# Editing a minibinder against a CBS domain-containing protein

The target was a CBS domain-containing protein from Sphingomonadaceae.

Target sequence: MKASDIMTLGAATTTATTSLAAAIKCMSDHRISALPVLDEEGHLQGIVTEGDFFRQDLGPFRLDALVGIGAEERERSLASMTVAEIMSRQPITVDGGESLQEAIAIMEGRRVKRLPVTSDGKLVGLLSRADILRALIAD

Starting binder: GPRFNEDTIEYNAKRALEYYEAGKVERAKRIVRRLKRAALRTAANPEQREERLEEVREELKERFKDDPEALEMFLKLLQ

Folding the sequences together gives this model.
């Protein structure tokens, strides 16, 4: 059984030049906590997560500052910042042909909840813990 | 951001063909059903839904062009 046999298809994605405002809206609208970041050719450039907004080294109070200003000023600030500024640039991934056992080992050893699934560097799906558990009970 | 893209469709249609040629017909069918489900789940409206299903149909037509009987079987799964 391979990662590509059980992965989720049609995962929401974003681009490096997408504003932080748009990325937040995308995660909220789709009820997801992570967005693979793709270039124009579909190659995976990174991943942005809800946690990245809280882990900013330049200012752990960055969100605090945005909360303390008016809504219009906050919207402009989030619109002027991009996904590239906070994304993880070397996301942990798995090739579509990789075994499910190896994918589990990566998730456990690297302590990640999801693995972007790639083929020749292009995103072809997203493997989650839920996908793996669902596969255990599939016919 | 979009989600159900041509890279995903192409990759999975190739895998469906590989399973079919290996005699694993039910696995190939499962892949096509998953493509349908993803196309339906990710579409914002009925018009986009048909566009996404058409993209899947076109890729299946290309991959299975030399086997009309198999193609008909897989296209039925998208109905």
């Amino acid at each position: 059984m391979k990662a590509s046999d059980i992965m989720t298809l049609g995962a929401a994605t974003t681009t490096a030049t997408t504003s932080l405002a748009a990325a937040i809206k995308c995660m909220s609208d789709h009820r997801i906590s992570a967005l693979p970041v793709l270039d124009e050719e579909g190659h995976l450039q990174g991943i942005v997560t809800e946690g990245d907004f809280f882990r900013q080294d330049l200012g752990p109070f960055r969100l605090d500052a945005l909360v303390g200003i008016g809504a219009e000023e906050r919207e402009r600030s989030l619109a002027s910042m991009t996904v590239a500024e906070i994304m993880s640039r070397q996301p942990i991934t798995v090739d579509g042909g990789e075994s499910l056992q190896e994918a589990i080992a990566i998730m456990e050893g690297r302590r990640v909840k999801r693995l972007p699934v790639t083929s020749d560097g292009k995103l072809v799906g997203l493997l989650s813990r839920a996908d793996i558990l669902r596969a255990l009970i599939a016919d | 951001g979009p989600r159900f893209n041509e890279d995903t469709i192409e990759y999975n249609a190739k895998r469906a063909l590989e399973y079919y040629e290996a005699g694993k017909v039910e696995r190939a069918k499962r892949i096509v059903r998953r493509l349908k489900r993803a196309a339906l789940r990710t579409a914002a409206n009925p018009e986009q839904r048909e566009e996404r299903l058409e993209e899947v149909r076109e890729e299946l037509k290309e991959r299975f062009k030399d086997d009309p009987e198999a193609l008909e079987m897989f296209l039925k799964l998208l109905q």

All structures and binding outcomes here were computed rather than measured.

## 1. Arg34→Ser

Arg34, in the binder's second helix, hydrogen-bonded to the backbone of target Asp5 and Met7 and rested against Ile6. Computed against the reference (the best design so far, here the start), Arg34→Ser was negative for binding. Serine only grazed target Leu9 and was probably too short to fill the space.

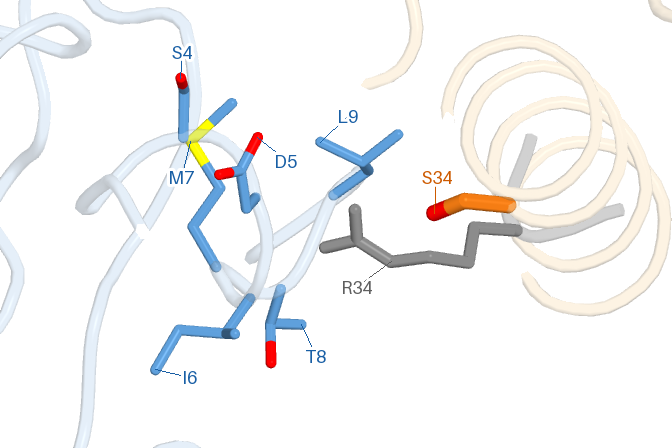
Arg34→Ser, with the old side chain gray, the new one orange, and target residues Ser4 through Leu9 blue. Throughout, dashed lines are the polar contacts of just the one model drawn; the discussion ignores those that don't recur across predictions.

## 2. Asn12→Met, Leu35→Trp

Binder Asn12 and Leu35 met target Leu9 from the first and second helices. The variant was predicted to bind about as tightly as the reference. Methionine kept the contact while tryptophan hardly made it, so extra bulk apparently added nothing.

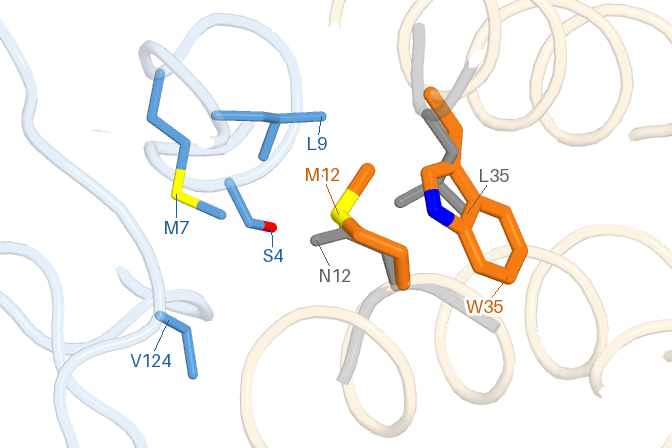
Asn12→Met and Leu35→Trp beside target Met7, Leu9 and Val124.

## 3. Tyr11→Met, Ala38→Ser, Arg41→Tyr

Tyr11, in the binder's first helix, lay against target Ser4, Met7, Ser119 and Val124. In its second, Ala38 touched target Leu9 and Arg41 hydrogen-bonded to that residue's backbone. The predicted verdict was a greatly impaired binder. It could not be placed reliably on the target. Losing the aromatic ring or the hydrogen bond may have mattered, but the edits were not separated.

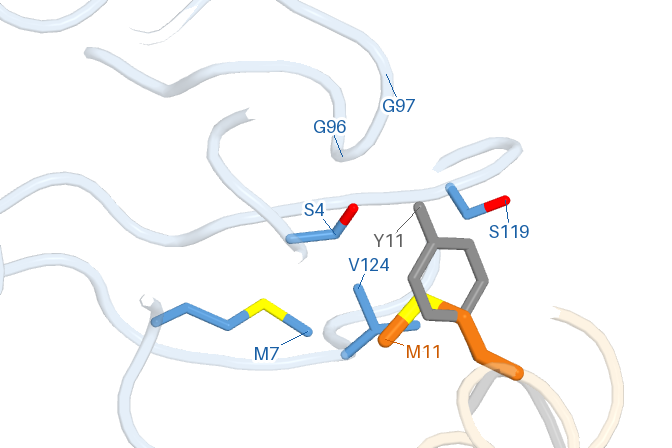
Tyr11→Met laid onto the earlier design's pose, near target Ser4, Met7, Ser119 and Val124.

## 4. Tyr11→His, Arg15→Tyr, Arg34→Gln

Binder Tyr11 and Arg34 had the contacts described above, while Arg15 hydrogen-bonded to target Ser4 and formed a salt bridge with Asp5. The computed effect was strongly negative for binding. No dependable binding geometry emerged, perhaps because too many neighbouring interactions changed together.

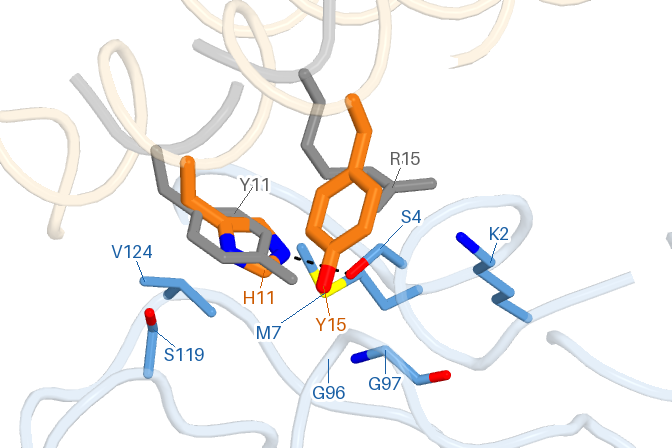
Tyr11→His and Arg15→Tyr near target Lys2, Ser4, Met7 and Val124.

## 5. Arg3→Tyr, Thr8→Ile

Arg3, in the binder's N-terminal loop, touched target Ala12, and Thr8, in its first helix, touched target Leu9. The variant was predicted to bind more tightly than the reference, and both edits were carried forward. Tyr3 made a backbone-to-backbone hydrogen bond with target Ala11 and nestled against Thr13, Leu38 and Leu123, while Ile8 reached target Val124. Covering more nonpolar surface probably helped, though neither edit was tested alone.

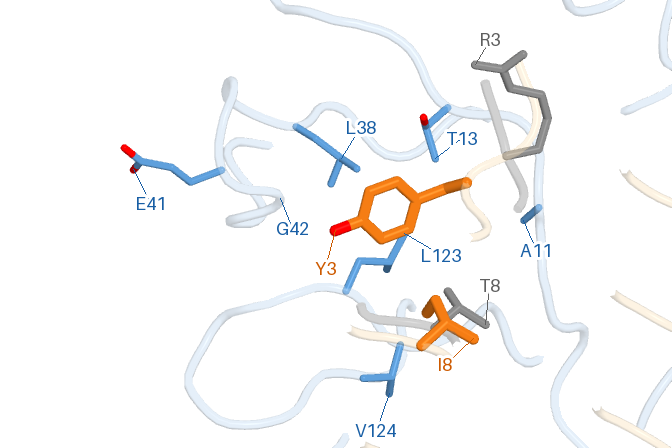
Arg3→Tyr and Thr8→Ile with target Ala11, Thr13, Leu38, Leu123 and Val124.

## 6. Pro2→Asn, Arg34→Tyr

Binder Pro2 only brushed target Gly10, Ala11, Ala12 and His30, while Arg34 bonded to the backbone of target Met7. The modelled verdict was an impaired binder. Asn2 hydrogen-bonded to target His30 and the Gly10 backbone. Tyr34 kept the bond to target Met7 and leaned on Met7 and Leu9. These added contacts did not explain the loss.

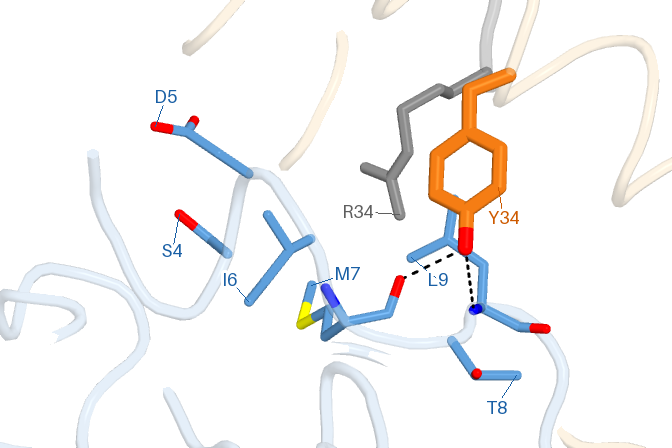
Arg34→Tyr beside target Ser4 through Leu9.

## 7. Asp7→Asn, Arg34→Lys, Arg52→Tyr

Binder Asp7 formed a salt bridge with target Lys122, Arg34 bonded to target Met7, and Arg52, in the third helix, had no lasting contact. Computed against the reference, the edits were flat for binding. Asn7 lost the salt bridge, while Lys34 bonded to the backbone of target Asp5 and Met7 and touched Leu9. Gains and losses may have cancelled.

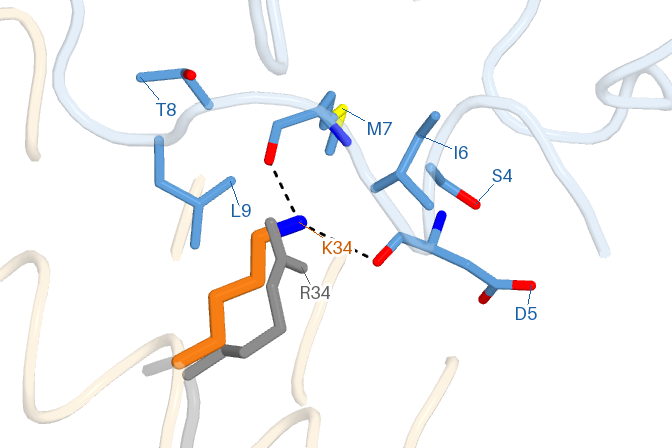
Arg34→Lys with target Asp5, Met7 and Leu9.

## 8. Pro2→Leu

Binder Pro2 still sat loosely by target Gly10 to Ala12 and His30. The leucine variant was predicted to bind more tightly and became the reference. Leu2 settled against target Ala12 and His30, and binder Arg41 gained a hydrogen bond to the backbone of target Gly10. Leucine's longer reach likely let it cover a patch that proline only skimmed.

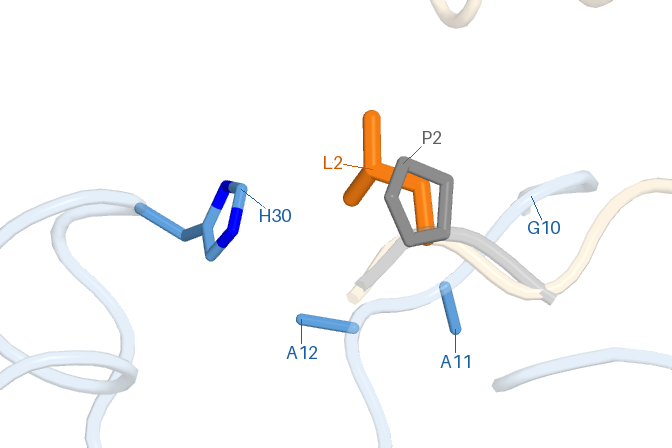
Pro2→Leu with target Gly10, Ala11, Ala12 and His30.

## 9. Asn12→Thr, Arg15→Asn, Arg34→Met

Binder Asn12 touched target Leu9, Arg15 engaged target Ser4 and Asp5, and Arg34 bonded to target Met7 while touching Leu9. The predicted verdict was an improved binder, and all three edits were kept. Thr12 and Asn15 made only faint contact, but Met34 lay against target Asp5 and Leu9. Binder Phe4 also reached target Leu9, and Tyr19 reached target Lys2. Nonpolar packing may have outweighed the lost polar bonds, since charged groups are costly to pull out of water.

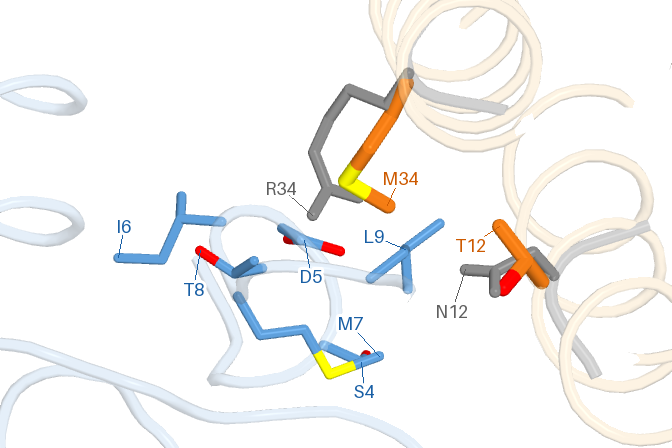
Arg34→Met and Asn12→Thr beside target Ser4 through Leu9.

## 10. Phe4→Val, Ile31→Leu

Phe4, in the binder's opening loop, covered target Leu9 and Gly10, and Ile31, in its second helix, touched target Asp5. The computed outcome was negative for binding. Both replacements made only glancing contact, and binder Thr42 came away from target Gly10. Valine was plausibly too small to stand in for the ring, although Leu31 may have contributed.

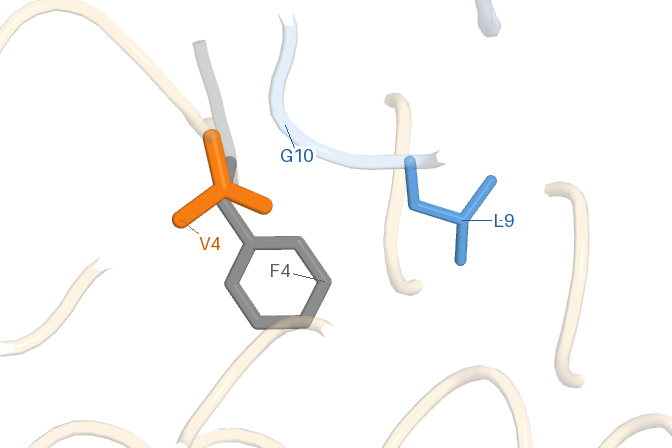
Phe4→Val with target Leu9 and Gly10.

## 11. Gly1→Ser, Glu6→Leu, Ala43→Gly

Binder Gly1 shared a backbone hydrogen bond with target Thr13, while Glu6 and Ala43 had no persistent contact. The variant was predicted to bind about as tightly as the reference. Ser1 kept the bond, which needs no side chain, and the other positions stayed unengaged.

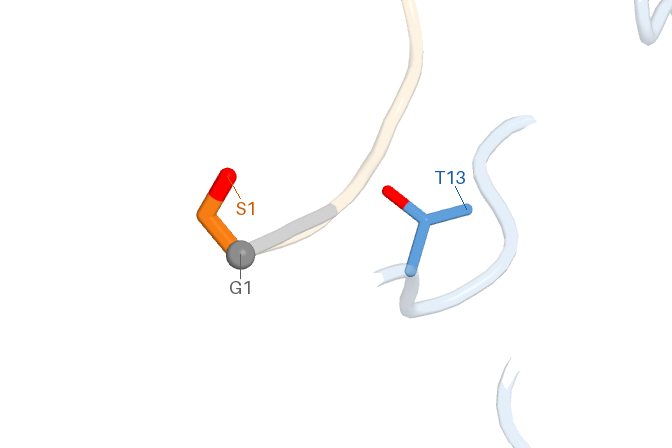
Gly1→Ser beside target Thr13.

## 12. Asp67→Tyr

Asp67 sat in a binder loop away from the interface. The modelled verdict was an equivalent binder. Tyrosine found no partner either, presumably being too distant.

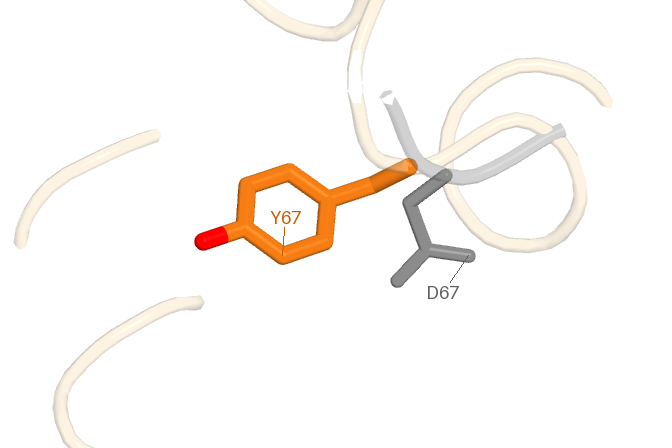
Asp67→Tyr, with no target residue close enough to draw.

## 13. Glu21→Lys, Ile31→Thr

Binder Glu21, in the first helix, had no regular partner on the target, and Ile31 touched target Asp5. Computed against the reference, the pair was flat for binding. Neither new residue held a contact, suggesting that the one made by Ile31 was dispensable.

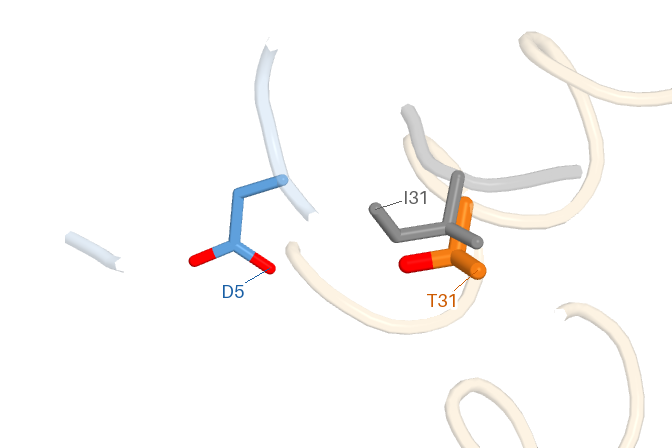
Ile31→Thr near target Asp5.

## 14. Leu2→Ala, Met34→Phe

Binder Leu2 rested on target Ala12 and His30, and Met34 on target Asp5 and Leu9. The variant was predicted to bind far less tightly than the reference. Both contacts loosened, and binder Arg41 lost its bond to target Gly10. Alanine probably lacked the reach, and a rigid ring may have fitted less well than flexible methionine.

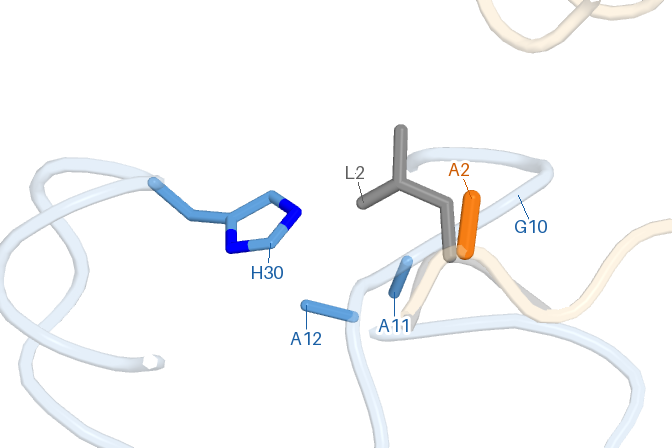
Leu2→Ala with target Gly10, Ala11, Ala12 and His30.

## 15. Asn5→Ser, Ile31→Thr, Ala38→Gly

Binder loop residue Asn5 had no lasting contact, Ile31 touched target Asp5, and Ala38 touched target Leu9. The predicted verdict was an improved binder, and these edits were carried forward. Ser5 and Thr31 held no contacts, and Gly38 only skimmed Leu9. Elsewhere, binder Leu2, Asp7 and Thr12 gained packing against target Ala11, Lys122 and Leu9, respectively, while some other contacts lapsed. The binder may have reseated slightly, but the edited residues' contacts did not explain the gain.

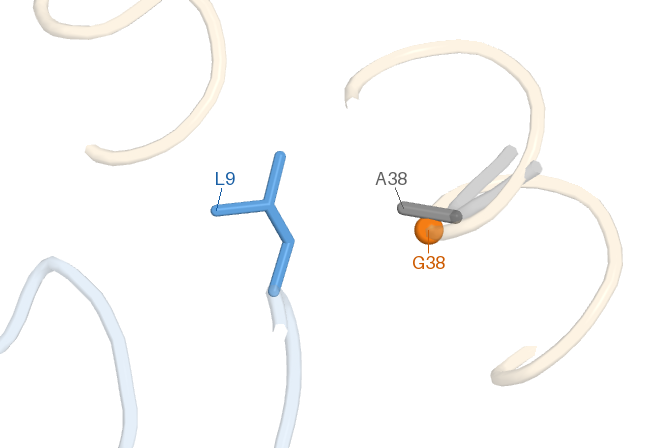
Ala38→Gly beside target Leu9.

## 16. Tyr3→Leu, Tyr11→Asn, Thr42→Tyr

Binder Tyr3 lay against target Thr13, Leu38 and Leu123, Tyr11 against target Ser4, Met7, Ser119 and Val124, and Thr42 against target Gly10. The computed effect was strongly negative for binding. Leu3 kept its backbone bond but missed target Leu38, and Asn11 disengaged. Tyr42 spread over target Thr8, Gly10 and Ala11, apparently without making up for the lost aromatic packing.

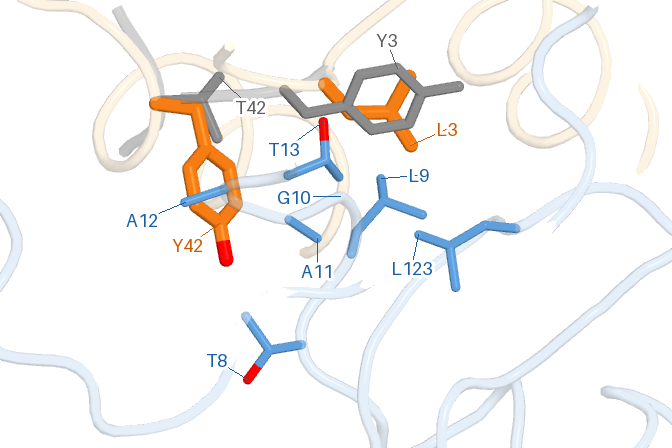
Tyr3→Leu and Thr42→Tyr with target Thr8 through Thr13 and Leu123.

## 17. Glu59→Val

Glu59, in the binder's third helix, made no sustained contact. The variant was predicted to bind about as tightly as the reference. Valine also stayed off the target, which likely explained the result.

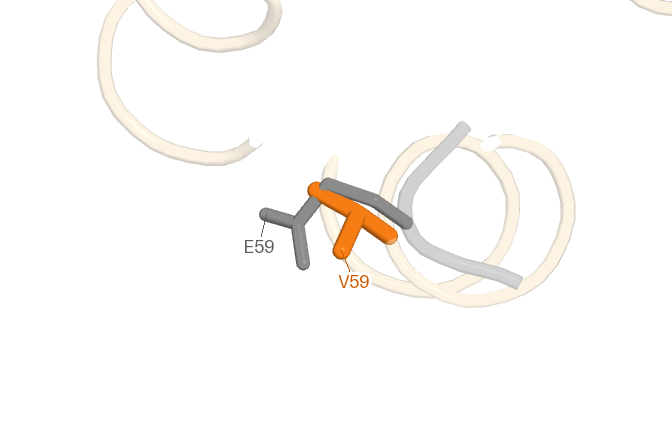
Glu59→Val, with no target residue near enough to show.

## 18. Tyr11→Val, Arg30→Asn, Arg41→Ile

Binder Tyr11 covered the patch around target Met7 and Val124. Arg30 hydrogen-bonded to the target backbone at Asp139, and Arg41 did so at Leu9 and Gly10. The predicted verdict was a severely impaired binder. Val11 reached only target Val124, Asn30 lost contact, and Ile41 merely grazed target Thr8 and Leu9. The shorter side chains probably gave up too much packing and hydrogen bonding together.

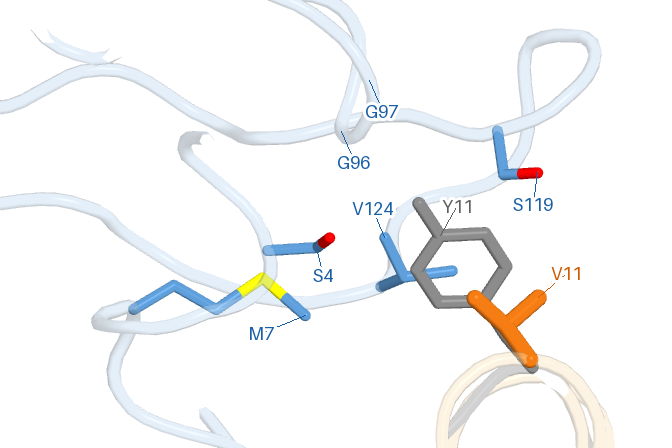
Tyr11→Val with target Ser4, Met7, Ser119 and Val124.

## What the predictions favor

Variant 15 was the best overall and was predicted to bind far better than the start. It carried Pro2→Leu, Arg3→Tyr, Asn5→Ser, Thr8→Ile, Asn12→Thr, Arg15→Asn, Ile31→Thr, Arg34→Met and Ala38→Gly.

Final sequence: GLYFSEDIIEYTAKNALEYYEAGKVERAKRTVRMLKRGALRTAANPEQREERLEEVREELKERFKDDPEALEMFLKLLQ

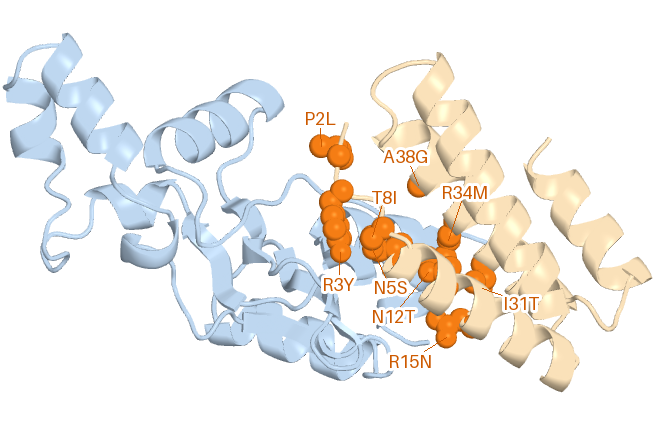
The final complex, with the target pale blue, the binder pale orange, and side chains that differ from the start as orange spheres.

The predictions favor substantial nonpolar or aromatic side chains in the binder's opening loop: Leu2 against target Ala12 and His30, Tyr3 against target Leu38 and Leu123, and Phe4 against target Leu9. Of the gains, only that from Leu2 was isolated. Binder Ile8, Thr12, Met34 and Leu35 also surrounded target Leu9. Position 34 appeared to prefer a long, flexible chain such as methionine, lysine or arginine over serine or a ring.

They also favor keeping binder Tyr11 over target Met7 and Val124, and binder Arg41 on the backbone of target Leu9 and Gly10. Every variant replacing either fared far worse, though always alongside other edits. Individual salt bridges looked less important, and edits confined to residues off the interface changed little. The main things to avoid, by these predictions, are shrinking binder positions 2, 3, 4 or 11, replacing Arg41, and putting a very short or aromatic side chain at 34.